# Nanobody substitutions against a Deefgea BTB domain-containing protein

Target, a BTB domain-containing protein from Deefgea: MAEIKLKRTTWRGAILLEGTEPLMVKVSQASENQLELTSPNALPLDVVMRFYLDVLDASRKNHEYIPMKVKVAESVLVASAHVFRSKLKITQIDEKPLAMLKTALDALN

Starting nanobody, numbered sequentially like the target: DVQLVESGGGLVQPGGSLRLSCAASESISSAKLLAWYRQGPGEQRELVAVITRDGDTDYADSVKGRFTISRDNAKNMVYLLMSNLRPEDTAVYYCNRDFRGPWGQGTQVTVSS

A model of the two together, with the target as the first chain:
Amino acid sequence: MAEIKLKRTTWRGAILLEGTEPLMVKVSQASENQLELTSPNALPLDVVMRFYLDVLDASRKNHEYIPMKVKVAESVLVASAHVFRSKLKITQIDEKPLAMLKTALDALN
Amino acid sequence: DVQLVESGGGLVQPGGSLRLSCAASESISSAKLLAWYRQGPGEQRELVAVITRDGDTDYADSVKGRFTISRDNAKNMVYLLMSNLRPEDTAVYYCNRDFRGPWGQGTQVTVSS
């Protein structure tokens, strides 16, 4: 596979957790198979979670949510900013959502 | 400032069904995502079901296969069809958009024999 490079974003998203409200996060970087995000709370490691990425649609006027499954590969507390920075791997994404993600990535820059 | 008003709750026996409704004060056709939440006694509010603008749905594991979320953009309504209800489904149910407040009054669902 060709090397996939992370792009900087200002996207937001929601991590779905069982038994609670979704955790709202800021996505700082993204690619077709990885996300880097910050969150106010620690994320569980090595747990597959559902995630909705909030991006602009093809018209660039409306936000769309892209559903996927993700897993935290690493997470660190950024004490000076009081947020957690986490690298997530996209473990499952269906064909239509993936096409939406690719389109949104291509619109960056 | 979209207001969402929940209704359709009530007392039902285990194994029963209810359909919850959520009436929106403004058009929901542009809403990115609509969702149902619930809060049981002494518990945190939890996400139950979501539906995207394109009609994709997702559910909490505890309700998957028993609950169905739907939206009717022409009527500005969101629905939650609940079947095979269990005592642990007892909660105040709320609808919301884009994973954000503010919260309405909710509608009480009580599952008890």
């Amino acid at each position: 596979m060709a090397e996939i490079k992370l792009k900087r974003t200002t996207w937001r998203g929601a991590i779905l957790l069982e038994g609670t409200e979704p955790l709202m996060v800021k996505v700082s970087q993204a690619s077709e198979n990885q996300l880097e995000l910050t969150s106010p709370n620690a994320l569980p490691l090595d747990v597959v979670m559902r995630f909705y990425l909030d991006v602009l649609d093809a018209s660039r006027k409306n936000h769309e949510y892209i559903p996927m499954k993700v897993k935290v590969a690493e997470s660190v507390l950024v004490a000076s900013a009081h947020v957690f920075r986490s690298k997530l791997k996209i473990t499952q994404i269906d064909e239509k959502p993936l096409a939406m993600l690719k389109t949104a990535l291509d619109a960056l820059n | 400032d979209v207001q969402l008003v929940e209704s359709g709750g009530g007392l039902v026996q285990p194994g029963g069904s209810l359909r919850l409704s959520c009436a929106a004060s403004e058009s929901i056709s542009s809403a990115k995502l609509l969702a149902w939440y619930r809060q049981g006694p002494g518990e945190q509010r939890e996400l139950v079901a979501v539906i995207t603008r394109d009609g994709d749905t997702d559910y909490a594991d505890s309700v998957k296969g028993r609950f169905t979320i739907s939206r009717d953009n022409a009527k500005n309504m969101v629905y939650l069809l609940m079947s095979n209800l269990r005592p642990e489904d007892t909660a105040v149910y709320y609808c919301n958009r884009d994973f954000r407040g503010p919260w309405g009054q909710g509608t009480q669902v009580t599952v008890s024999s």

Every structure and effect reported here comes from computational prediction rather than measurement.

## L33G+V50I+R53H+D54I

The binder's CDR1 residue L33 packed on target Y52 and Y65. In CDR2, V50 touched target Y52, R53 paired with target D57 and E64, and D54 sat between target K96 and the like-charged E64. This form was predicted to perform far worse than the starting design.

G33 only grazed Y65, and the salt bridges from positions 53 and 54 disappeared. I50 kept its contact and I54 reached target M100, but that apparently could not offset the losses.

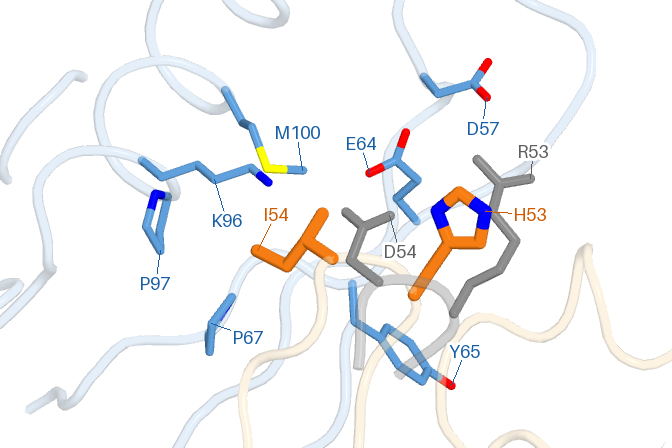
D54I and R53H near target D57, E64, K96 and M100, with old side chains gray, new ones orange and target residues blue. These views use one predicted model apiece and draw its polar contacts as dashes; only those that persist from model to model count as bonds in the text.

## D54E+T57N+D58S+F99V

Besides D54, this design replaced the binder's T57, which brushed target Y52, D58, which bonded to target R50 and Y52, and CDR3's F99, which lay against target A14, L16, P22, M24, Y52 and Y65. Predicted affinity sank far below the running best.

No reliable pose emerged. Valine is probably too small for that broad hydrophobic patch, though it was not tested alone.

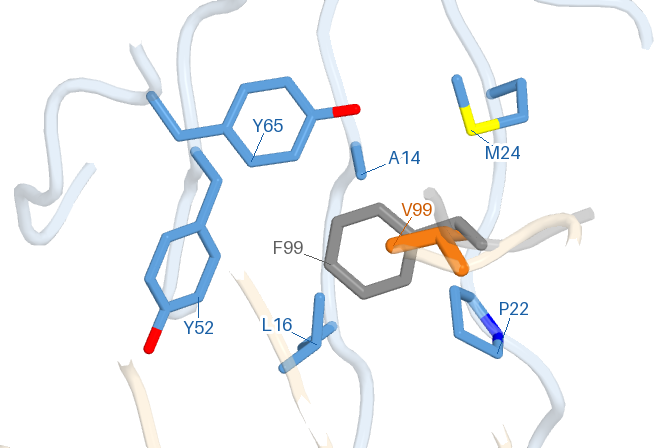
F99V beside target A14, L16, P22, M24, Y52 and Y65.

## K32P

In CDR1, K32 formed a salt bridge with the target's D54 and packed on its H63 and Y65. Basically, K32P pushed predicted binding upward, and it became the running best.

Proline kept the packing without the salt bridge, while framework S62 gained a backbone hydrogen bond with target E18. A compact residue may seat this loop better than a long, flexible lysine.

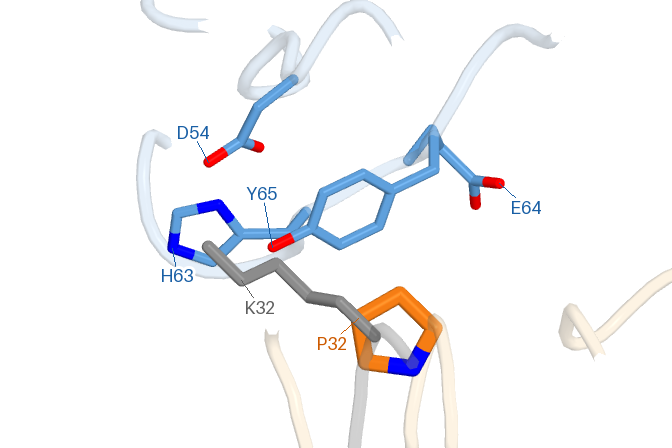
K32P beside target D54, H63 and Y65.

## P32N+L33Y+T52S+D54G

The binder's P32, L33 and T52 together covered target H63, Y65 and Y52, and its D54 paired with target K96. Against the target, this form was expected to perform far worse than the running best.

The complex could not be modelled with confidence. Tyrosine may have crowded the aromatic rings that leucine fitted against, but any of the substitutions could have contributed.

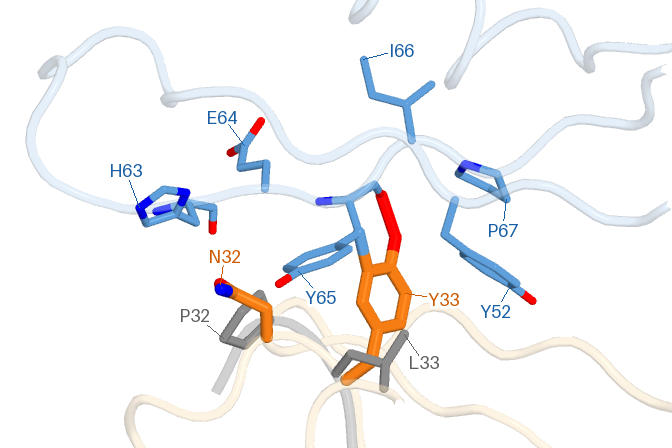
L33Y and P32N near target Y52, H63 and Y65.

## F99L

The binder's F99 spanned the hydrophobic patch running from target A14 to Y65. The F99L variant's computed affinity fell far below the running best.

Leucine still reached target P22, Y52 and Y65 but let go of A14, L16 and M24, and a new hydrogen bond from binder D98 to Y65 did not compensate. Being hydrophobic was apparently not enough without the ring's breadth.

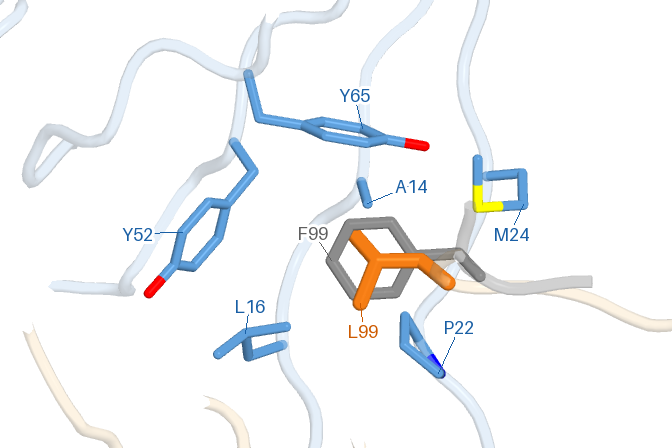
F99L beside target A14, L16, P22, M24, Y52 and Y65.

## D58S

In the running best, CDR2's D58 packed on target L16 and R50 and made a salt bridge with R50. This substitution raised predicted binding and was carried forward alongside K32P.

Serine hydrogen-bonded to and packed on both target R50 and Y52. A small hydroxyl probably fits between them with less desolvation cost than a carboxylate. It had also been part of D54E+T57N+D58S+F99V, where the other substitutions presumably masked its benefit.

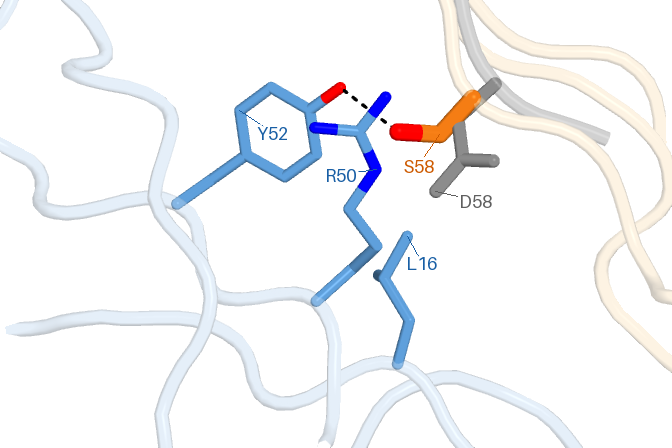
D58S beside target L16, R50 and Y52.

## V50A+D54Q+D98Y+F99Y

The binder's V50 rested on target Y52, D54 paired with target K96, D98 skimmed target Y65, and F99 filled the hydrophobic patch. This form performed far worse than the running best in the prediction.

It had no dependable pose. Tyrosine at 99 could have forced a hydroxyl into nonpolar surroundings, although its effect cannot be separated from the rest.

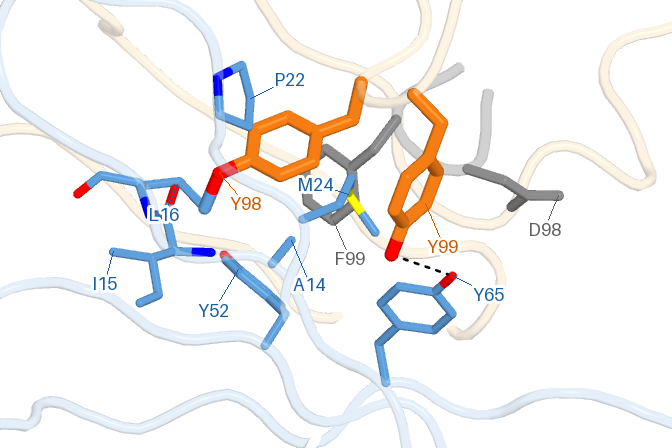
F99Y and D98Y near target L16, P22, M24, Y52 and Y65.

## D98N

CDR3's D98 made only glancing contact with target Y65. The D98N variant's predicted affinity stayed about level with the running best, so aspartate was retained.

Asparagine touched Y65 just as lightly, suggesting that the charge mattered little here.

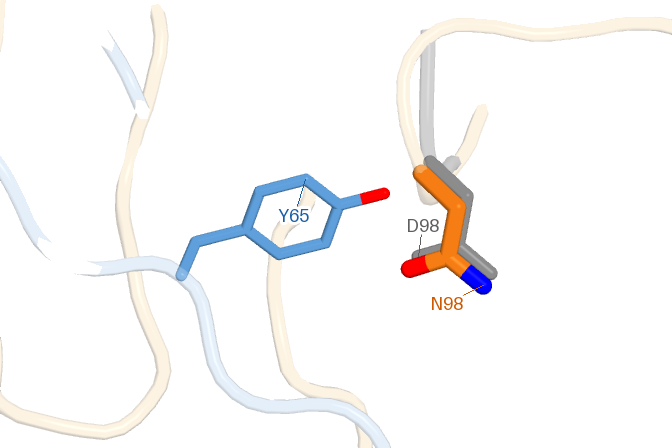
D98N beside target Y65.

## L33Y+D56E+T57P+S58D

Along with L33 on the target's tyrosines, this design changed a stretch of CDR2. D56 hydrogen-bonded to target Y52 and packed on P67, T57 had a backbone hydrogen bond with target R50, and S58 bridged R50 and Y52. Together, the substitutions drove predicted binding sharply downward.

No trustworthy pose was found. Undoing the helpful serine probably hurt, and proline may have distorted this stretch of backbone.

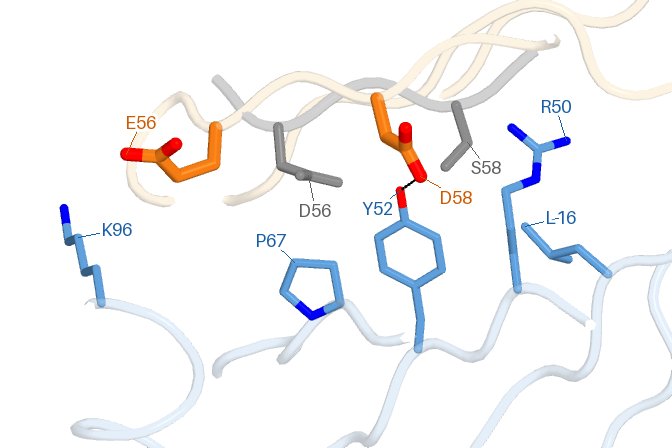
S58D and D56E near target R50, Y52 and P67.

## P32K+L33V+R53S+D56Y

The binder's P32 and L33 packed around target Y65, R53 paired with target E64, and D56 bonded to target Y52. Against the target, this form was predicted to do far worse than the running best.

Its placement was too uncertain to read contacts from. It restored the less favored lysine and removed two charged CDR2 side chains, so several causes are plausible.

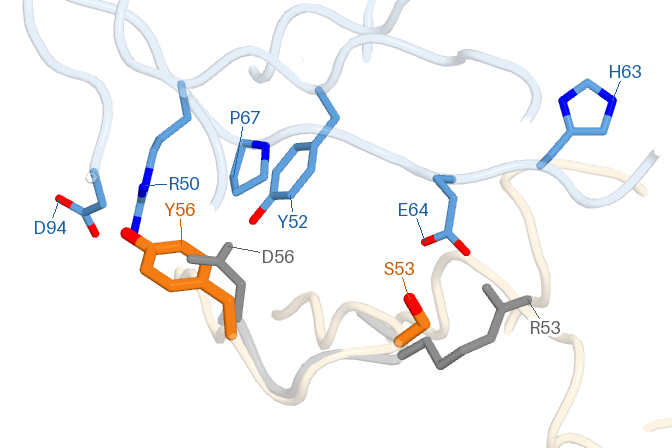
D56Y and R53S, laid onto the earlier design's pose, near target R50, Y52, E64 and P67.

## V50F+D54T+D56G+S58D

The binder's V50, D56 and S58 all met target Y52, while its D54 paired with target K96. The variant's expected affinity dropped far below the running best.

F50 added contact with target L16, and D58 regained the R50 salt bridge. However, G56 made no lasting contact, T54 lost K96, and the binder's L33 and T52 came off target Y52. The bulky phenylalanine may have displaced those neighbors.

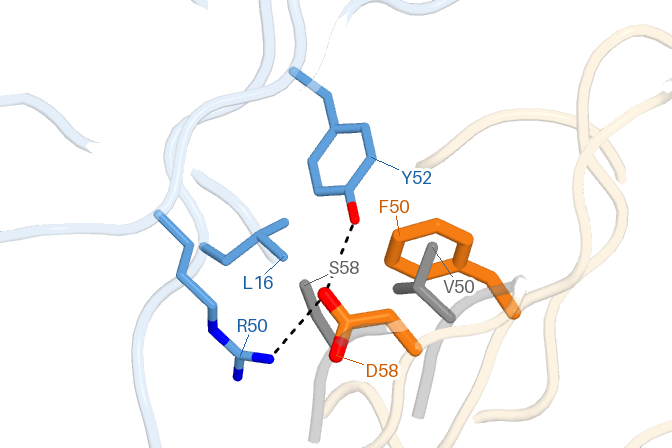
S58D and V50F beside target L16, R50 and Y52.

## F99K

This design returned to the binder's F99, seated among target L16, P22, M24 and the tyrosines. F99K pushed predicted binding steeply downward.

The model gave no credible pose. Lysine is narrow and charged, so it would probably cover the patch poorly and be costly to bury.

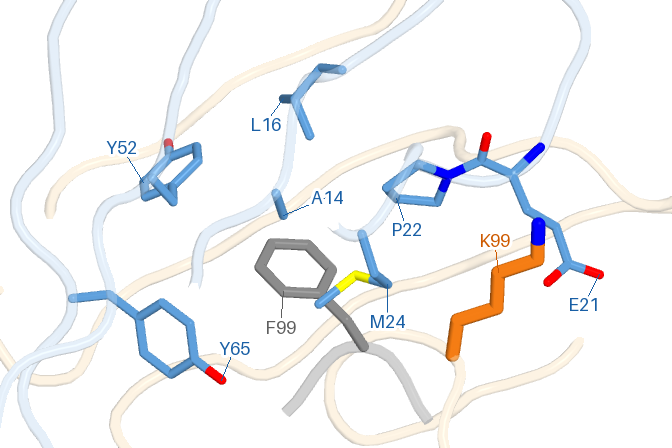
F99K, laid onto the earlier design's pose, near target L16, P22, M24, Y52 and Y65.

## P32R+L33K+V50T+D98N

The binder's P32, L33 and V50 lay along target H63, Y65 and Y52, with D98 at the edge of Y65. This form's modelled performance was far worse than the running best.

Its pose was unresolved. D98N had been neutral alone, so suspicion falls on the others, which put charged or polar groups where nonpolar side chains had met aromatic rings.

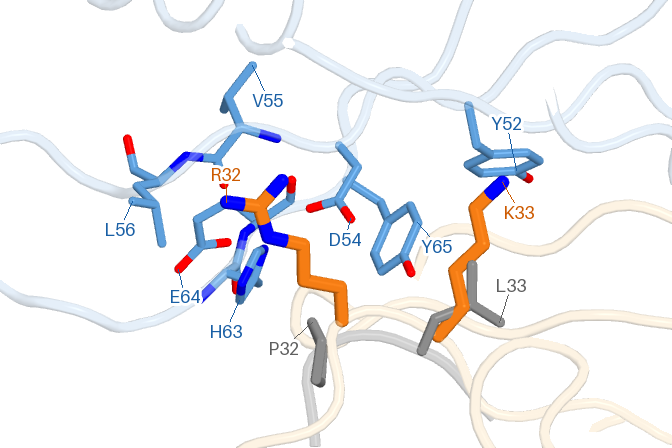
P32R and L33K, laid onto the earlier design's pose, near target Y52, D54, H63 and Y65.

## P32S+L33F+D54W+S58E

Here the binder's P32 and L33 flanked target Y65, D54 paired with target K96, and S58 bonded to target R50 and Y52. Predicted affinity ended up far below the running best.

No convincing complex formed in the model. Three positions grew larger, making crowding plausible, and 58 turned acidic again.

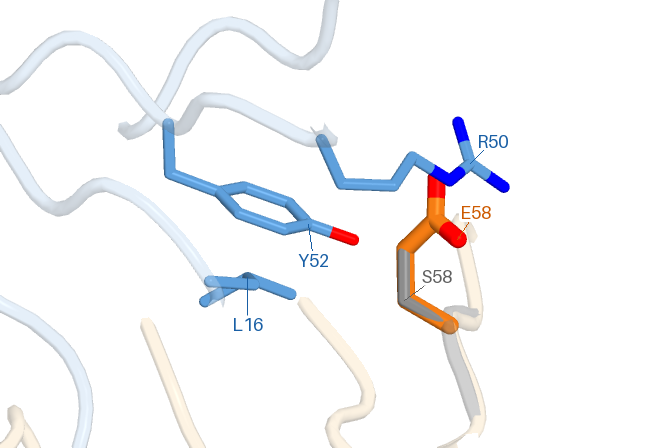
S58E, laid onto the earlier design's pose, near target L16, R50 and Y52.

## S29A+A31V+P32G+T57I

CDR1's S29 and A31 had no steady contact with the target. P32 packed on target H63 and Y65, and T57 had its backbone bond with target R50. This combination moved predicted binding upward and became the running best.

A29 and V31 stayed off the target, G32 only brushed H63 and Y65, and I57 grazed Y52. Elsewhere, binder R53 paired with target D57 and binder D98 packed on and hydrogen-bonded to Y65, while binder D54 lost K96. The substituted residues' own contacts do not explain the gain. The loops may have settled differently, but no single substitution can be credited.

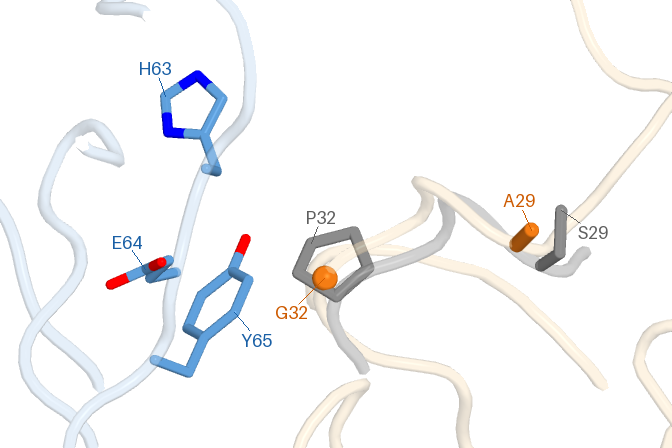
P32G and S29A, with target H63, E64 and Y65.

## I57L

The binder's I57 only just reached target Y52. The I57L form was predicted to perform on a par with the running best and was not adopted.

L57 made a backbone hydrogen bond with target R50. That bond needs no particular side chain, which may be why the two isomers were interchangeable.

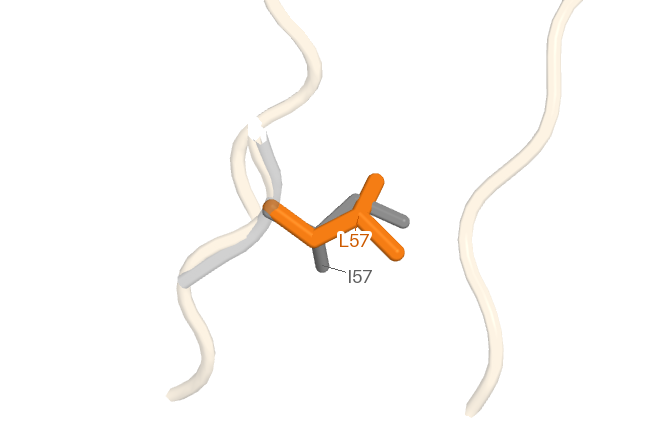
I57L, with no target residue close enough to be drawn.

## L33I

The binder's L33 still packed on target Y52 and Y65. The L33I variant's computed affinity stayed roughly level with the running best, and leucine remained.

Isoleucine touched the same rings, so a nonpolar residue of this size seems sufficient, whatever its branching.

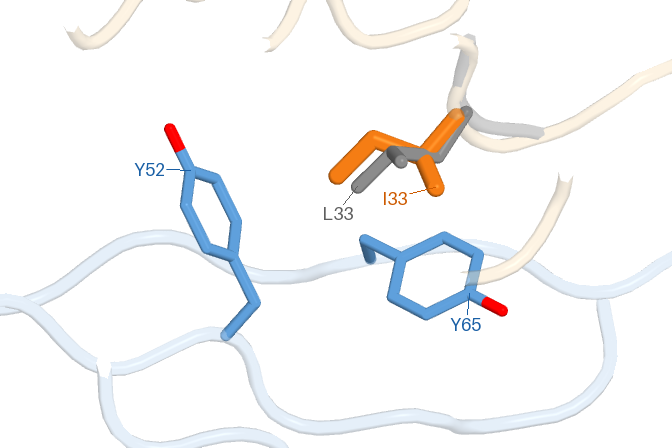
L33I beside target Y52 and Y65.

## F99P

The binder's F99 still covered target A14, L16, P22, M24, Y52 and Y65. Basically, F99P sent predicted binding far downward.

No firm pose was obtained. Proline lacks the reach to span the patch and may also have bent CDR3.

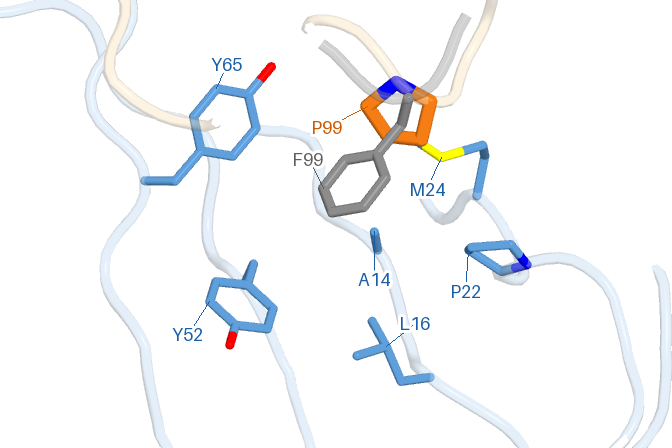
F99P near target A14, L16, P22, M24, Y52 and Y65.

## The overall best and what the target wants

The overall best carried S29A+A31V+K32G+T57I+D58S. It had a confidently modelled interface and was predicted to bind far better than the start.

Final sequence: DVQLVESGGGLVQPGGSLRLSCAASESIASVGLLAWYRQGPGEQRELVAVITRDGDISYADSVKGRFTISRDNAKNMVYLLMSNLRPEDTAVYYCNRDFRGPWGQGTQVTVSS

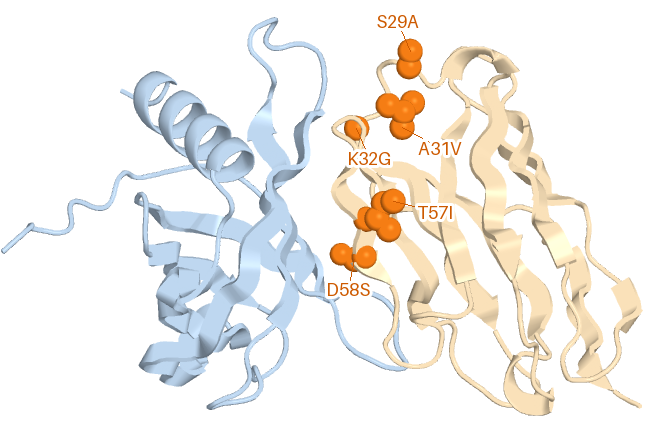
The whole final complex, with the target pale blue, the binder pale orange and side chains that differ from the start as orange spheres.

Above all, the predictions favor phenylalanine at binder position 99, covering target A14, L16, P22, M24, Y52 and Y65. Leucine, lysine and proline each cost heavily there. They also favor leucine or isoleucine at 33, against the target's tyrosines, and serine over aspartate at 58, between target R50 and Y52. Position 32 appears to suit a compact residue, although glycine's benefit was never isolated. Positions 57 and 98 tolerated conservative swaps.

The binder's V50, T52 and D56 completed the contacts around target Y52, and R53 paired with target D57. These were only changed in groups, so the case for keeping them is weaker. Framework residues 44 to 47, D61 and S62 held the target's loop from E18 to P22, partly through backbone hydrogen bonds, and were never varied.

The predictions argue against shrinking or charging position 99 and, less directly, against bulky or charged replacements at 33 and 50. They also caution against prizing salt bridges for their own sake, since both single substitutions that improved predicted binding gave one up.